# Editing a minibinder against Staphylococcus CtsR

The surface under study on CtsR, a transcriptional regulator from Staphylococcus, was a largely helical patch with an exposed tyrosine near its middle. A loop bearing an aspartate and a valine lay at one end, and a mixed group of polar and charged side chains at the other. A 90-residue minibinder covered it with its second and third helices and the loop between them.

Target sequence: MHNMSDIIEQYIKQLFEETKDDVVEIQRANIAQRFDCVPSQLNYVIKTRFTNEHGYEIESKRGGGGYIRITKIETKDHASYIKRLMDLIGPSISQQQAYYIIDGLLDNQLITEREAKLIAAIVDRETLTMDVASRDIIRANILKRLLPVINYY

Starting binder sequence: SKVKEKLKKAIKEAEELAKKEKKKKLKQLYKLLAIILKKLEEAKSKEETEDIIDLLEDVIEDMKKATGGSNEEANKIISSVQKLIRLFQQ

Folding the sequences together gives this model.
Amino acid sequence: MHNMSDIIEQYIKQLFEETKDDVVEIQRANIAQRFDCVPSQLNYVIKTRFTNEHGYEIESKRGGGGYIRITKIETKDHASYIKRLMDLIGPSISQQQAYYIIDGLLDNQLITEREAKLIAAIVDRETLTMDVASRDIIRANILKRLLPVINYY
Amino acid sequence: SKVKEKLKKAIKEAEELAKKEKKKKLKQLYKLLAIILKKLEEAKSKEETEDIIDLLEDVIEDMKKATGGSNEEANKIISSVQKLIRLFQQ
């Protein structure tokens, strides 16, 4: 946890712990001031670390002086979260979306860090060495087979 | 393809600028630019591409603010990235 994105991500996650609420509101200016970071760094973190695949829903106000509302979805019911992930996976999935799903499973303590690394290696483009369309279909199929298994154990 | 080659060149240029840059915020922006351009190289859907383009435009706006438009190296890579954005929107 050594880059600016990780630091901002952990701060936001800590806010959920402190409030014991499923909703956190963040003022963009406060984050920029606290971490001495550019606004685009915060936008990057929100859009890559707090996605639907990670179990979050984002509502933002326009402009740099606005706030970002982050809602944590299905924090109590792992089966509902798994079902939501199944719905997010279509007939094909990109490597980026697959990594977001893996990150979300780890964040919600459904898999261990070792399991996350193993699954990531299996779905990686260097492992799936066929054309893009075929590998994205296979990647989706792999995840659809894994998710129900994770839910039972 | 020529688009993918231009994208790889832009990524390398952003990484080189990040190594050379002494000013904290501009260095941060070059690093972020390189990361987001790599995501664009791997994007496969219109929605994913549009989201990545929005992130690139945020970084470009911050770069313009950080330099006041008076940094020739920054202006050059901004122009290259804006050209790439238009190619992906066609």
């Amino acid at each position: 946890m050594h880059n600016m994105s990780d630091i901002i991500e952990q701060y936001i996650k800590q806010l959920f712990e402190e409030t014991k609420d499923d909703v956190v509101e963040i003022q963009r200016a406060n984050i920029a001031q606290r971490f001495d970071c550019v606004p685009s760094q915060l936008n990057y973190v929100i859009k890559t670390r707090f996605t639907n695949e990670h179990g979050y829903e984002i509502e933002s106000k326009r402009g740099g002086g606005g706030y970002i509302r982050i809602t944590k979805i299905e924090t109590k019911d792992h089966a509902s979260y798994i079902k939501r992930l199944m719905d997010l996976i279509g007939p094909s999935i990109s490597q980026q979306q697959a990594y977001y799903i893996i990150d979300g499973l780890l964040d919600n303590q459904l898999i261990t860090e070792r399991e996350a690394k193993l699954i990531a290696a299996i779905v990686d483009r260097e492992t799936l060495t066929m054309d893009v369309a075929s590998r994205d279909i296979i990647r989706a199929n792999i995840l659809k087979r894994l998710l129900p298994v994770i839910n039972y154990y | 393809s020529k688009v993918k080659e231009k994208l790889k060149k832009a990524i390398k240029e952003a990484e080189e600028l990040a190594k050379k840059e002494k000013k904290k915020k501009l260095k941060q922006l070059y690093k972020l630019l390189a990361i987001i351009l790599k995501k664009l190289e791997e994007a496969k859907s219109k929605e994913e591409t549009e989201d990545i383009i929005d992130l690139l435009e945020d970084v470009i706006e911050d770069m313009k603010k950080a330099t006041g438009g008076s940094n020739e190296e920054a202006n050059k890579i901004i122009s290259s990235v804006q050209k790439l954005i238009r190619l992906f929107q066609q």

Every structure here was computed, and each verdict on binding came from assessing those modelled interfaces rather than from measurement.

At the start, binder L32, I35, I36, K39 and L55 surrounded target Y44. Binder K24, K25, Q28 and L29 met the loop holding target D36 and V38, while binder D58 and D62 lay against target S40. At the far end, binder E42 and K44 reached target R125 and D136. All edits below are to the binder, and each variant was compared with its parent, the best design up to that point.

## L32M/K44H

Binder L32, in helix 2, rested against target S40, Q41 and Y44, and the loop residue K44 formed a salt bridge with target D136. Replacing them with methionine and histidine was predicted to be tolerated, with no real gain, so the starting design remained the parent.

M32 kept the leucine's partners and also reached target M1, while H44 only grazed target V132 and D136. Flexible methionine apparently fitted the leucine's space, and the lost salt bridge may have been worth little.

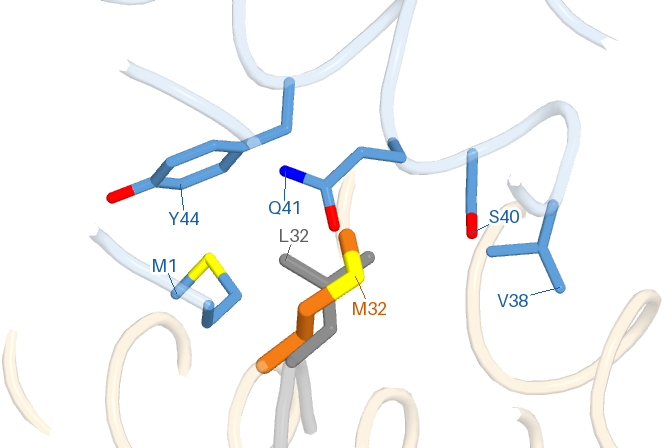
L32M beside target M1, S40, Q41 and Y44, with the old side chain in gray, the new one in orange and target residues in blue. These views use one predicted model apiece and draw its polar contacts as dashes; the text counts only contacts that most of the models share.

## I35E/K44D

Binder I35, in helix 2, lay against target Y44, and binder K44 was paired with target D136. Making both acidic gave a better predicted binder, which became the parent.

E35 still lay against the tyrosine and now hydrogen-bonded to it. D44 formed salt bridges with target R125 and R135, which plausibly outweighed its closeness to the like-charged D136. Binder K39 also gained contact with target T48. Either edit could have supplied the improvement.

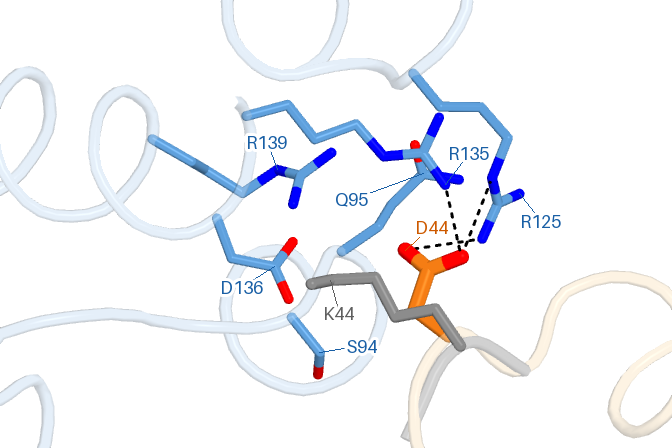
K44D near target R125, R135 and D136, with the old binder laid onto the new pose.

## K24R/E35R

In helix 2, binder K24 made a salt bridge with target D36, and E35 was hydrogen-bonded to target Y44. Arginine at both positions was predicted to be tolerated, leaving the parent in place.

R24 preserved the salt bridge. R35 lay along Y44 and hydrogen-bonded to target S5, perhaps offsetting the cost of a positive charge near target R49. In this parent, position 35 did not appear to require an acid.

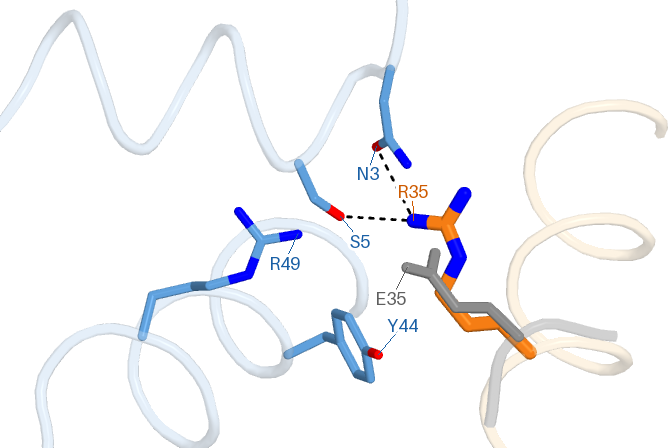
E35R among target N3, S5, Y44 and R49.

## Q28R/I36W

Binder Q28 touched target C37 and hydrogen-bonded to the backbone of target V38, while binder I36, further along helix 2, contacted target Y44. The change to arginine and tryptophan was predicted to be severely damaging and was dropped.

R28 bonded to the backbone of target D36 instead. W36 still touched Y44, but binder L32 lost contact with S40 and Y44, and binder E35 no longer lay against the ring. A new salt bridge from binder D54 to target K47 did not compensate. The larger side chains may have unseated helix 2, though their separate effects were unknown.

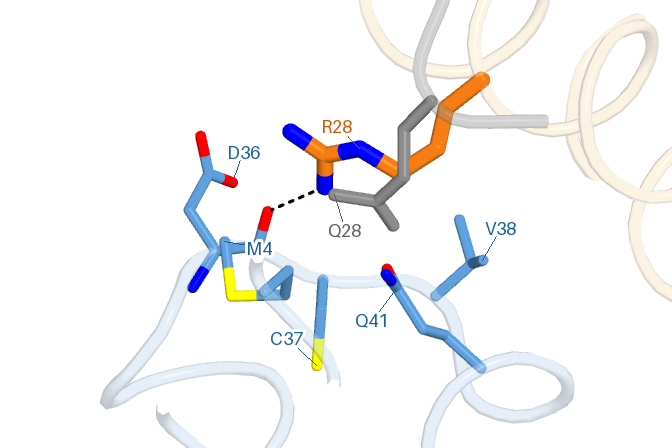
Q28R beside target D36, C37, V38 and Q41.

## K39E/D44K

Binder K39, in helix 2, leaned on target Y44 and T48, and binder D44 was paired with target R125 and R135. Reversing both charges produced a poorer predicted binder, and the parent stood.

E39 hydrogen-bonded to target Y44 and Q96, but K44 lost the salt bridges and put a positive charge near R135. Hydrogen bonds from binder E35 to Y44 and from the backbone of binder E42 to R125 also disappeared. Lost charge pairing in the loop was a likely contributor, although K39E was not tested alone.

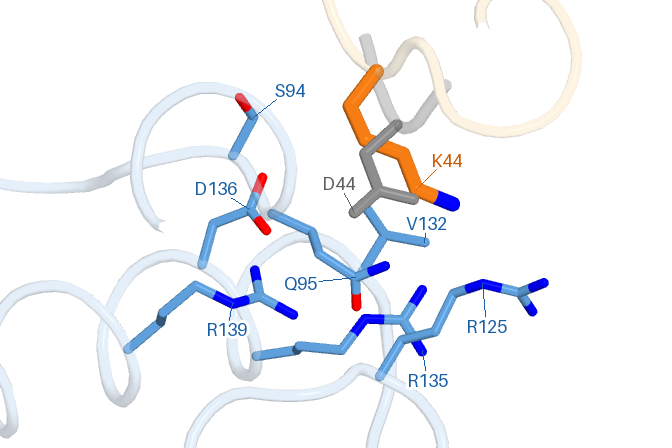
D44K near target R125, R135 and D136.

## K24R/K25R

Binder K24 was paired with target D36, and its helix 2 neighbor K25 lay against target V38. Exchanging both lysines for arginine left predicted binding essentially unchanged, and the edits were not kept.

R24 retained the salt bridge and added a hydrogen bond to the D36 backbone, while R25 traded V38 for its own salt bridge with D36. Such exposed pairings probably added little, since water competes well for charged groups.

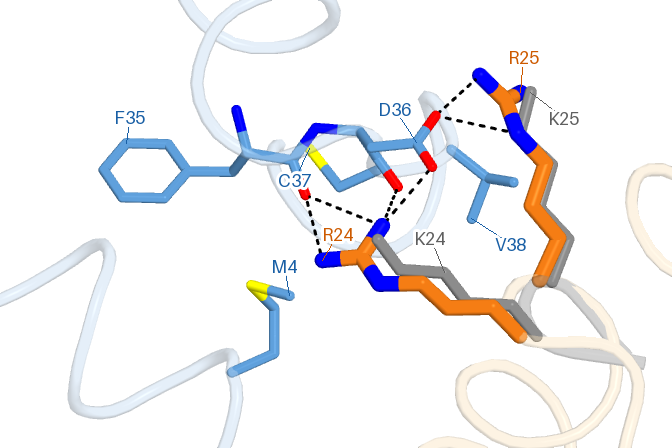
K24R and K25R beside target D36, C37 and V38.

## L32I/D44Y

Binder L32 contacted target S40, Q41 and Y44, and binder D44 engaged target R125 and R135. Isoleucine and tyrosine in their places were predicted to be damaging, so the parent was retained.

I32, branched closer to the backbone than leucine, no longer touched S40. The binder's new tyrosine hydrogen-bonded to target R125 and lay against it and V132, but could not form salt bridges. Poorer shape at position 32 and lost charge at position 44 were both plausible causes.

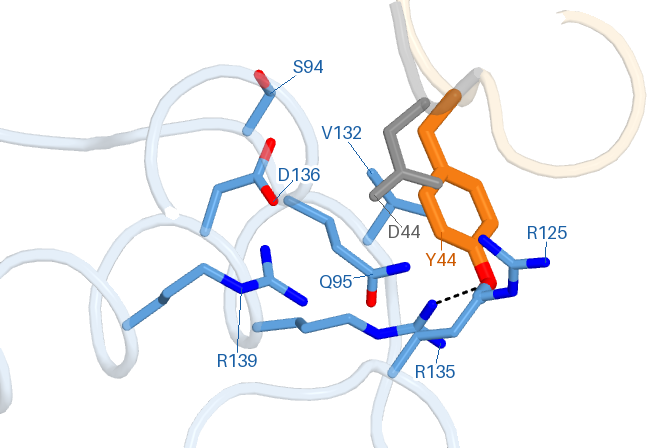
D44Y beside target R125, V132 and R135.

## K39D/I52H

Binder K39 lay against target Y44 and T48, whereas I52, in helix 3, merely brushed target Q96. Introducing aspartate and histidine was predicted to be advantageous, and this variant became the parent.

D39 hydrogen-bonded to Y44 while staying against it, and H52 remained as marginal as the isoleucine. Binder E35 exchanged its hydrogen bond to Y44 for bonds to target N3 and S5, and binder D51 came against target K47. The short aspartate may have allowed a better polar arrangement around the tyrosine, but an indirect contribution from H52 could not be excluded.

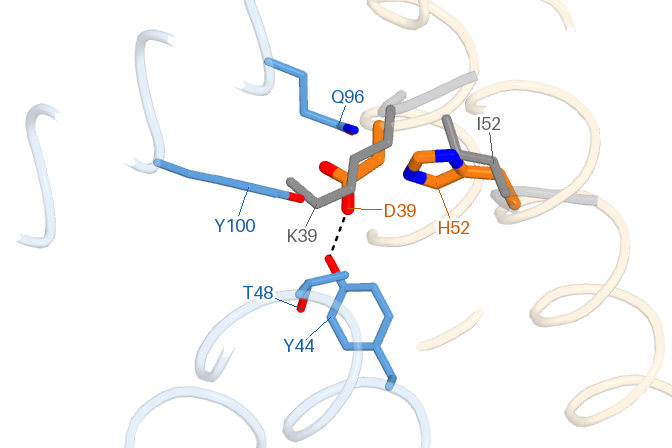
K39D and I52H with target Y44, T48, Q96 and Y100.

## E35G/D39N

In this parent, binder E35 hydrogen-bonded to target N3 and S5, lay against Y44 and formed a salt bridge with R49. Binder D39 touched and hydrogen-bonded to Y44. With glycine and asparagine substituted, the variant was a poorer predicted binder and was set aside.

G35 scarcely reached the tyrosine and lost the polar contacts, while N39 kept only the hydrogen bond. The ring was therefore less well covered, and glycine may also have weakened the helix.

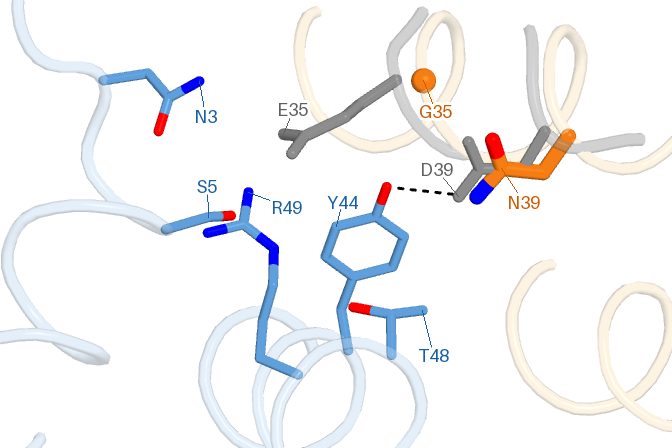
E35G and D39N near target N3, S5, Y44 and R49.

## E35R/D44Y

Binder E35 linked target N3, S5, Y44 and R49, and binder D44 was paired with target R125 and R135. Arginine at 35 combined with tyrosine at 44 was predicted to be damaging, and neither was carried forward.

R35 retained only contact with target Y44, and the binder's tyrosine found no stable partner. Binder D39 also stopped lying against the target ring. The earlier tolerance of E35R pointed toward D44Y, but that was in a parent where E35 had yet to engage N3 and S5, so both edits may have mattered.

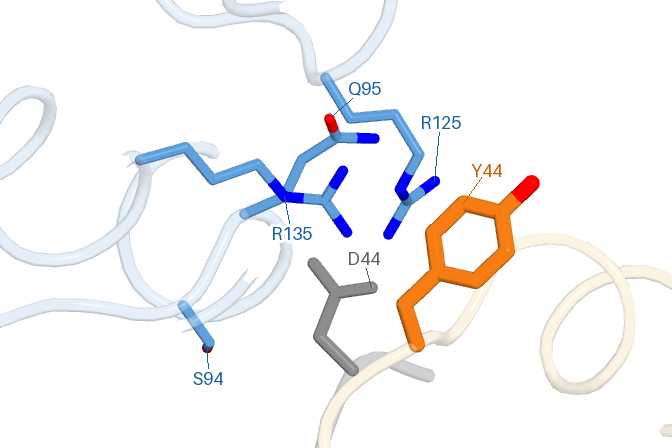
D44Y near target S94, Q95, R125 and R135.

## V3K/E42I

Binder V3, in helix 1, had no persistent contact with the target. Binder E42, in helix 2, held target R125 through a salt bridge and a backbone hydrogen bond. Lysine and isoleucine here were predicted to be tolerated, and the parent did not change.

K3 likewise found no partner. I42 kept the backbone bond and lay against R125, suggesting that nonpolar contact could stand in for this particular salt bridge.

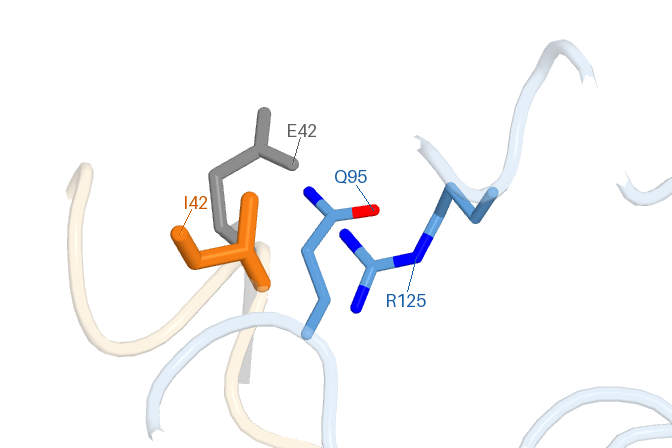
E42I beside target Q95 and R125.

## E35Q/E48Q

Binder E35 contacted target N3, S5, Y44 and R49, while binder E48, in helix 3, hydrogen-bonded to target S94 and touched Q96. Converting both acids to amides yielded a poorer predicted binder, which was not kept.

Q48 reproduced the glutamate's contacts, whereas Q35 held on to Y44 alone. Binder Q28 also lost its contacts with target C37 and V38. The lost polar network at position 35 seemed the likelier cause, though the edits were not separated.

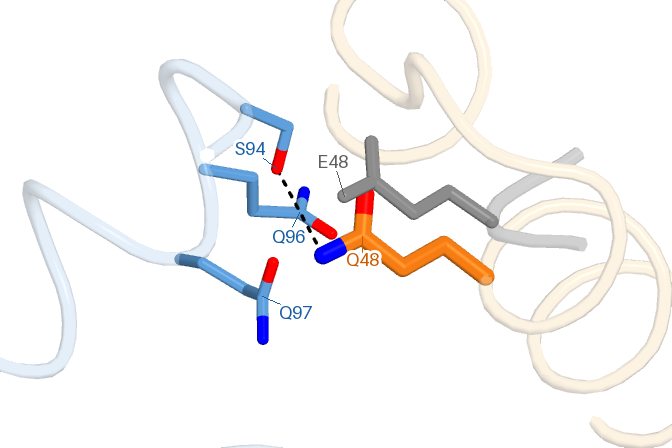
E48Q beside target S94, Q96 and Q97.

## K4E/K27S

Neither binder K4, in helix 1, nor K27, in helix 2, touched the target consistently. Glutamate and serine made no appreciable difference to predicted binding, so the parent stayed.

The new residues also lay outside the interface, which probably explained the tolerance. Binder K25 shifted from target V38 to D36 without evident consequence.

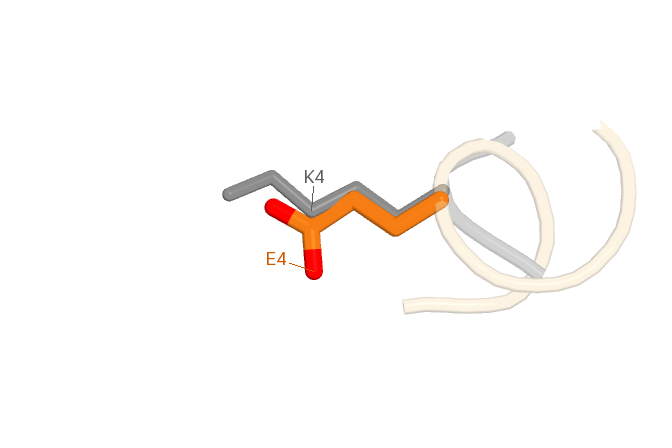
K4E, with no target residue close enough to be drawn.

## L32Y/I36L

Binder L32 sat against target S40, Q41 and Y44, with binder I36 on Y44 a helical turn away. Tyrosine and leucine at these positions made a far poorer predicted binder, and the edits were discarded.

Locally, little looked amiss: Y32 kept the leucine's partners and hydrogen-bonded to the S40 backbone, and L36 still touched Y44. However, binder Q28 lost target C37 and V38, and binder E35 lost N3. As with Q28R/I36W, a salt bridge appeared between binder D54 and target K47, hinting at a similar shift in seating. Both variants replaced I36, but neither isolated it.

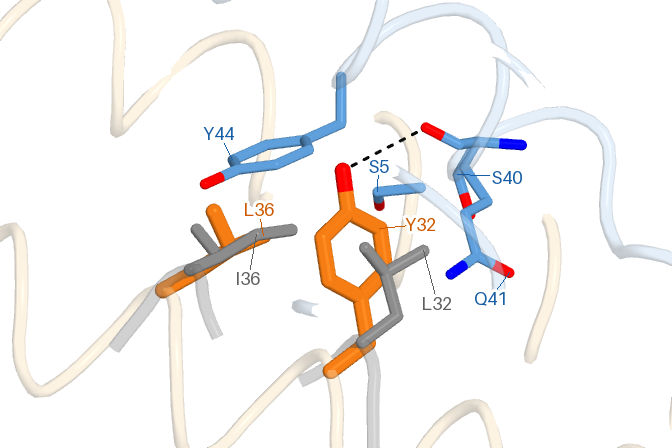
L32Y and I36L against target S40, Q41 and Y44.

## E35V/D62M

Binder E35 engaged target N3, S5, Y44 and R49. Binder D62, in helix 3, touched target V38 and hydrogen-bonded to the backbone and side chain of S40. Making them valine and methionine was predicted to be severely damaging, and the parent was kept.

The variant could not be placed reliably on the target, so its contacts offered no explanation. Neither nonpolar side chain could have reproduced the parent's hydrogen bonds, so separate polar anchors were presumably lost together.

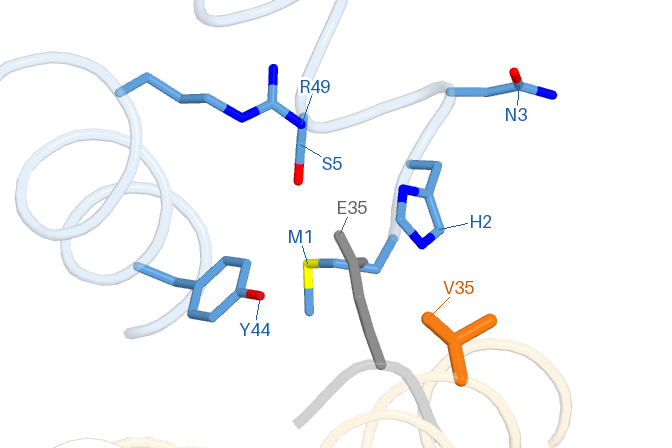
E35V with target N3, S5, Y44 and R49.

## D39N/D62R

Binder D39 hydrogen-bonded to target Y44, and binder D62 to target S40. With asparagine and arginine in their places, predicted binding fell sharply, and the parent again remained.

This complex was also too uncertain for its contacts to be read. Arginine is much longer than aspartate and donates hydrogen bonds rather than accepting them, making it an unlikely fit at S40. D39N had appeared in a less damaging variant, which cast suspicion on D62R without proving it responsible.

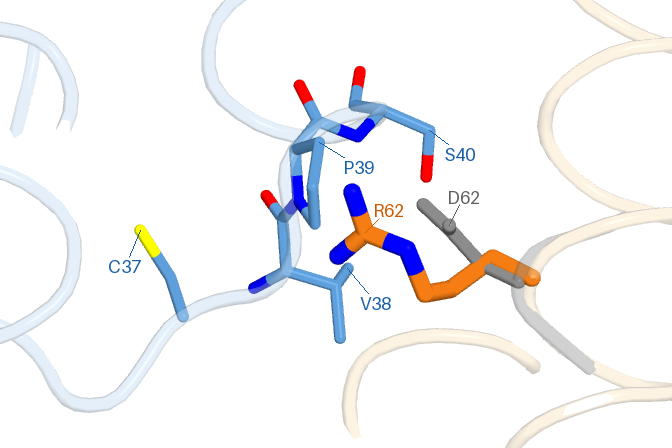
D62R near target V38, P39 and S40, with the variant laid onto the earlier design's pose.

## The I35E/K39D/K44D/I52H design

The best design overall combined I35E/K44D with K39D/I52H. It was a far better predicted binder than the start, and its interface was modelled with confidence.

Final binder sequence: SKVKEKLKKAIKEAEELAKKEKKKKLKQLYKLLAEILKDLEEADSKEETEDHIDLLEDVIEDMKKATGGSNEEANKIISSVQKLIRLFQQ

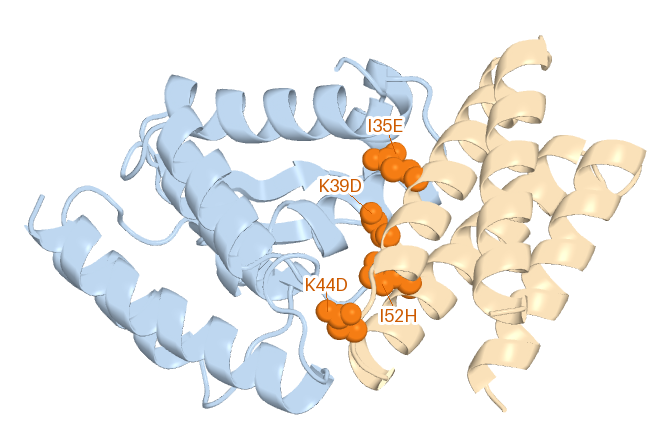
The whole final complex, with the target in pale blue, the binder in pale orange and the side chains that differ from the start as orange spheres.

## What the predictions favored on CtsR

The predictions favored a close-fitting aliphatic cradle for target Y44, formed by binder L32, I36 and L55, the last of which was never edited. Methionine was tolerated at 32, but variants with isoleucine or tyrosine there, or with a replacement for I36, fared worse. Binder Q28 held the neighboring target loop by its backbone and lost its grip on V38 in several poorer variants.

Around this center, the models preferred well-placed acids on the binder: E35 toward target N3, S5 and R49, D39 at Y44, D44 between R125 and R135, and D62 at S40. Lysine or arginine suited binder positions 24 and 25 near target D36, while positions 3, 4, 27 and 42 accepted the changes tried.

The changes to avoid were aromatic bulk at binder positions 32 and 36, lysine or tyrosine in place of D44, removal of the acid at 35 once its polar network had formed, and replacement of D62. Because edits always came in pairs, these preferences remained inferences about individual positions.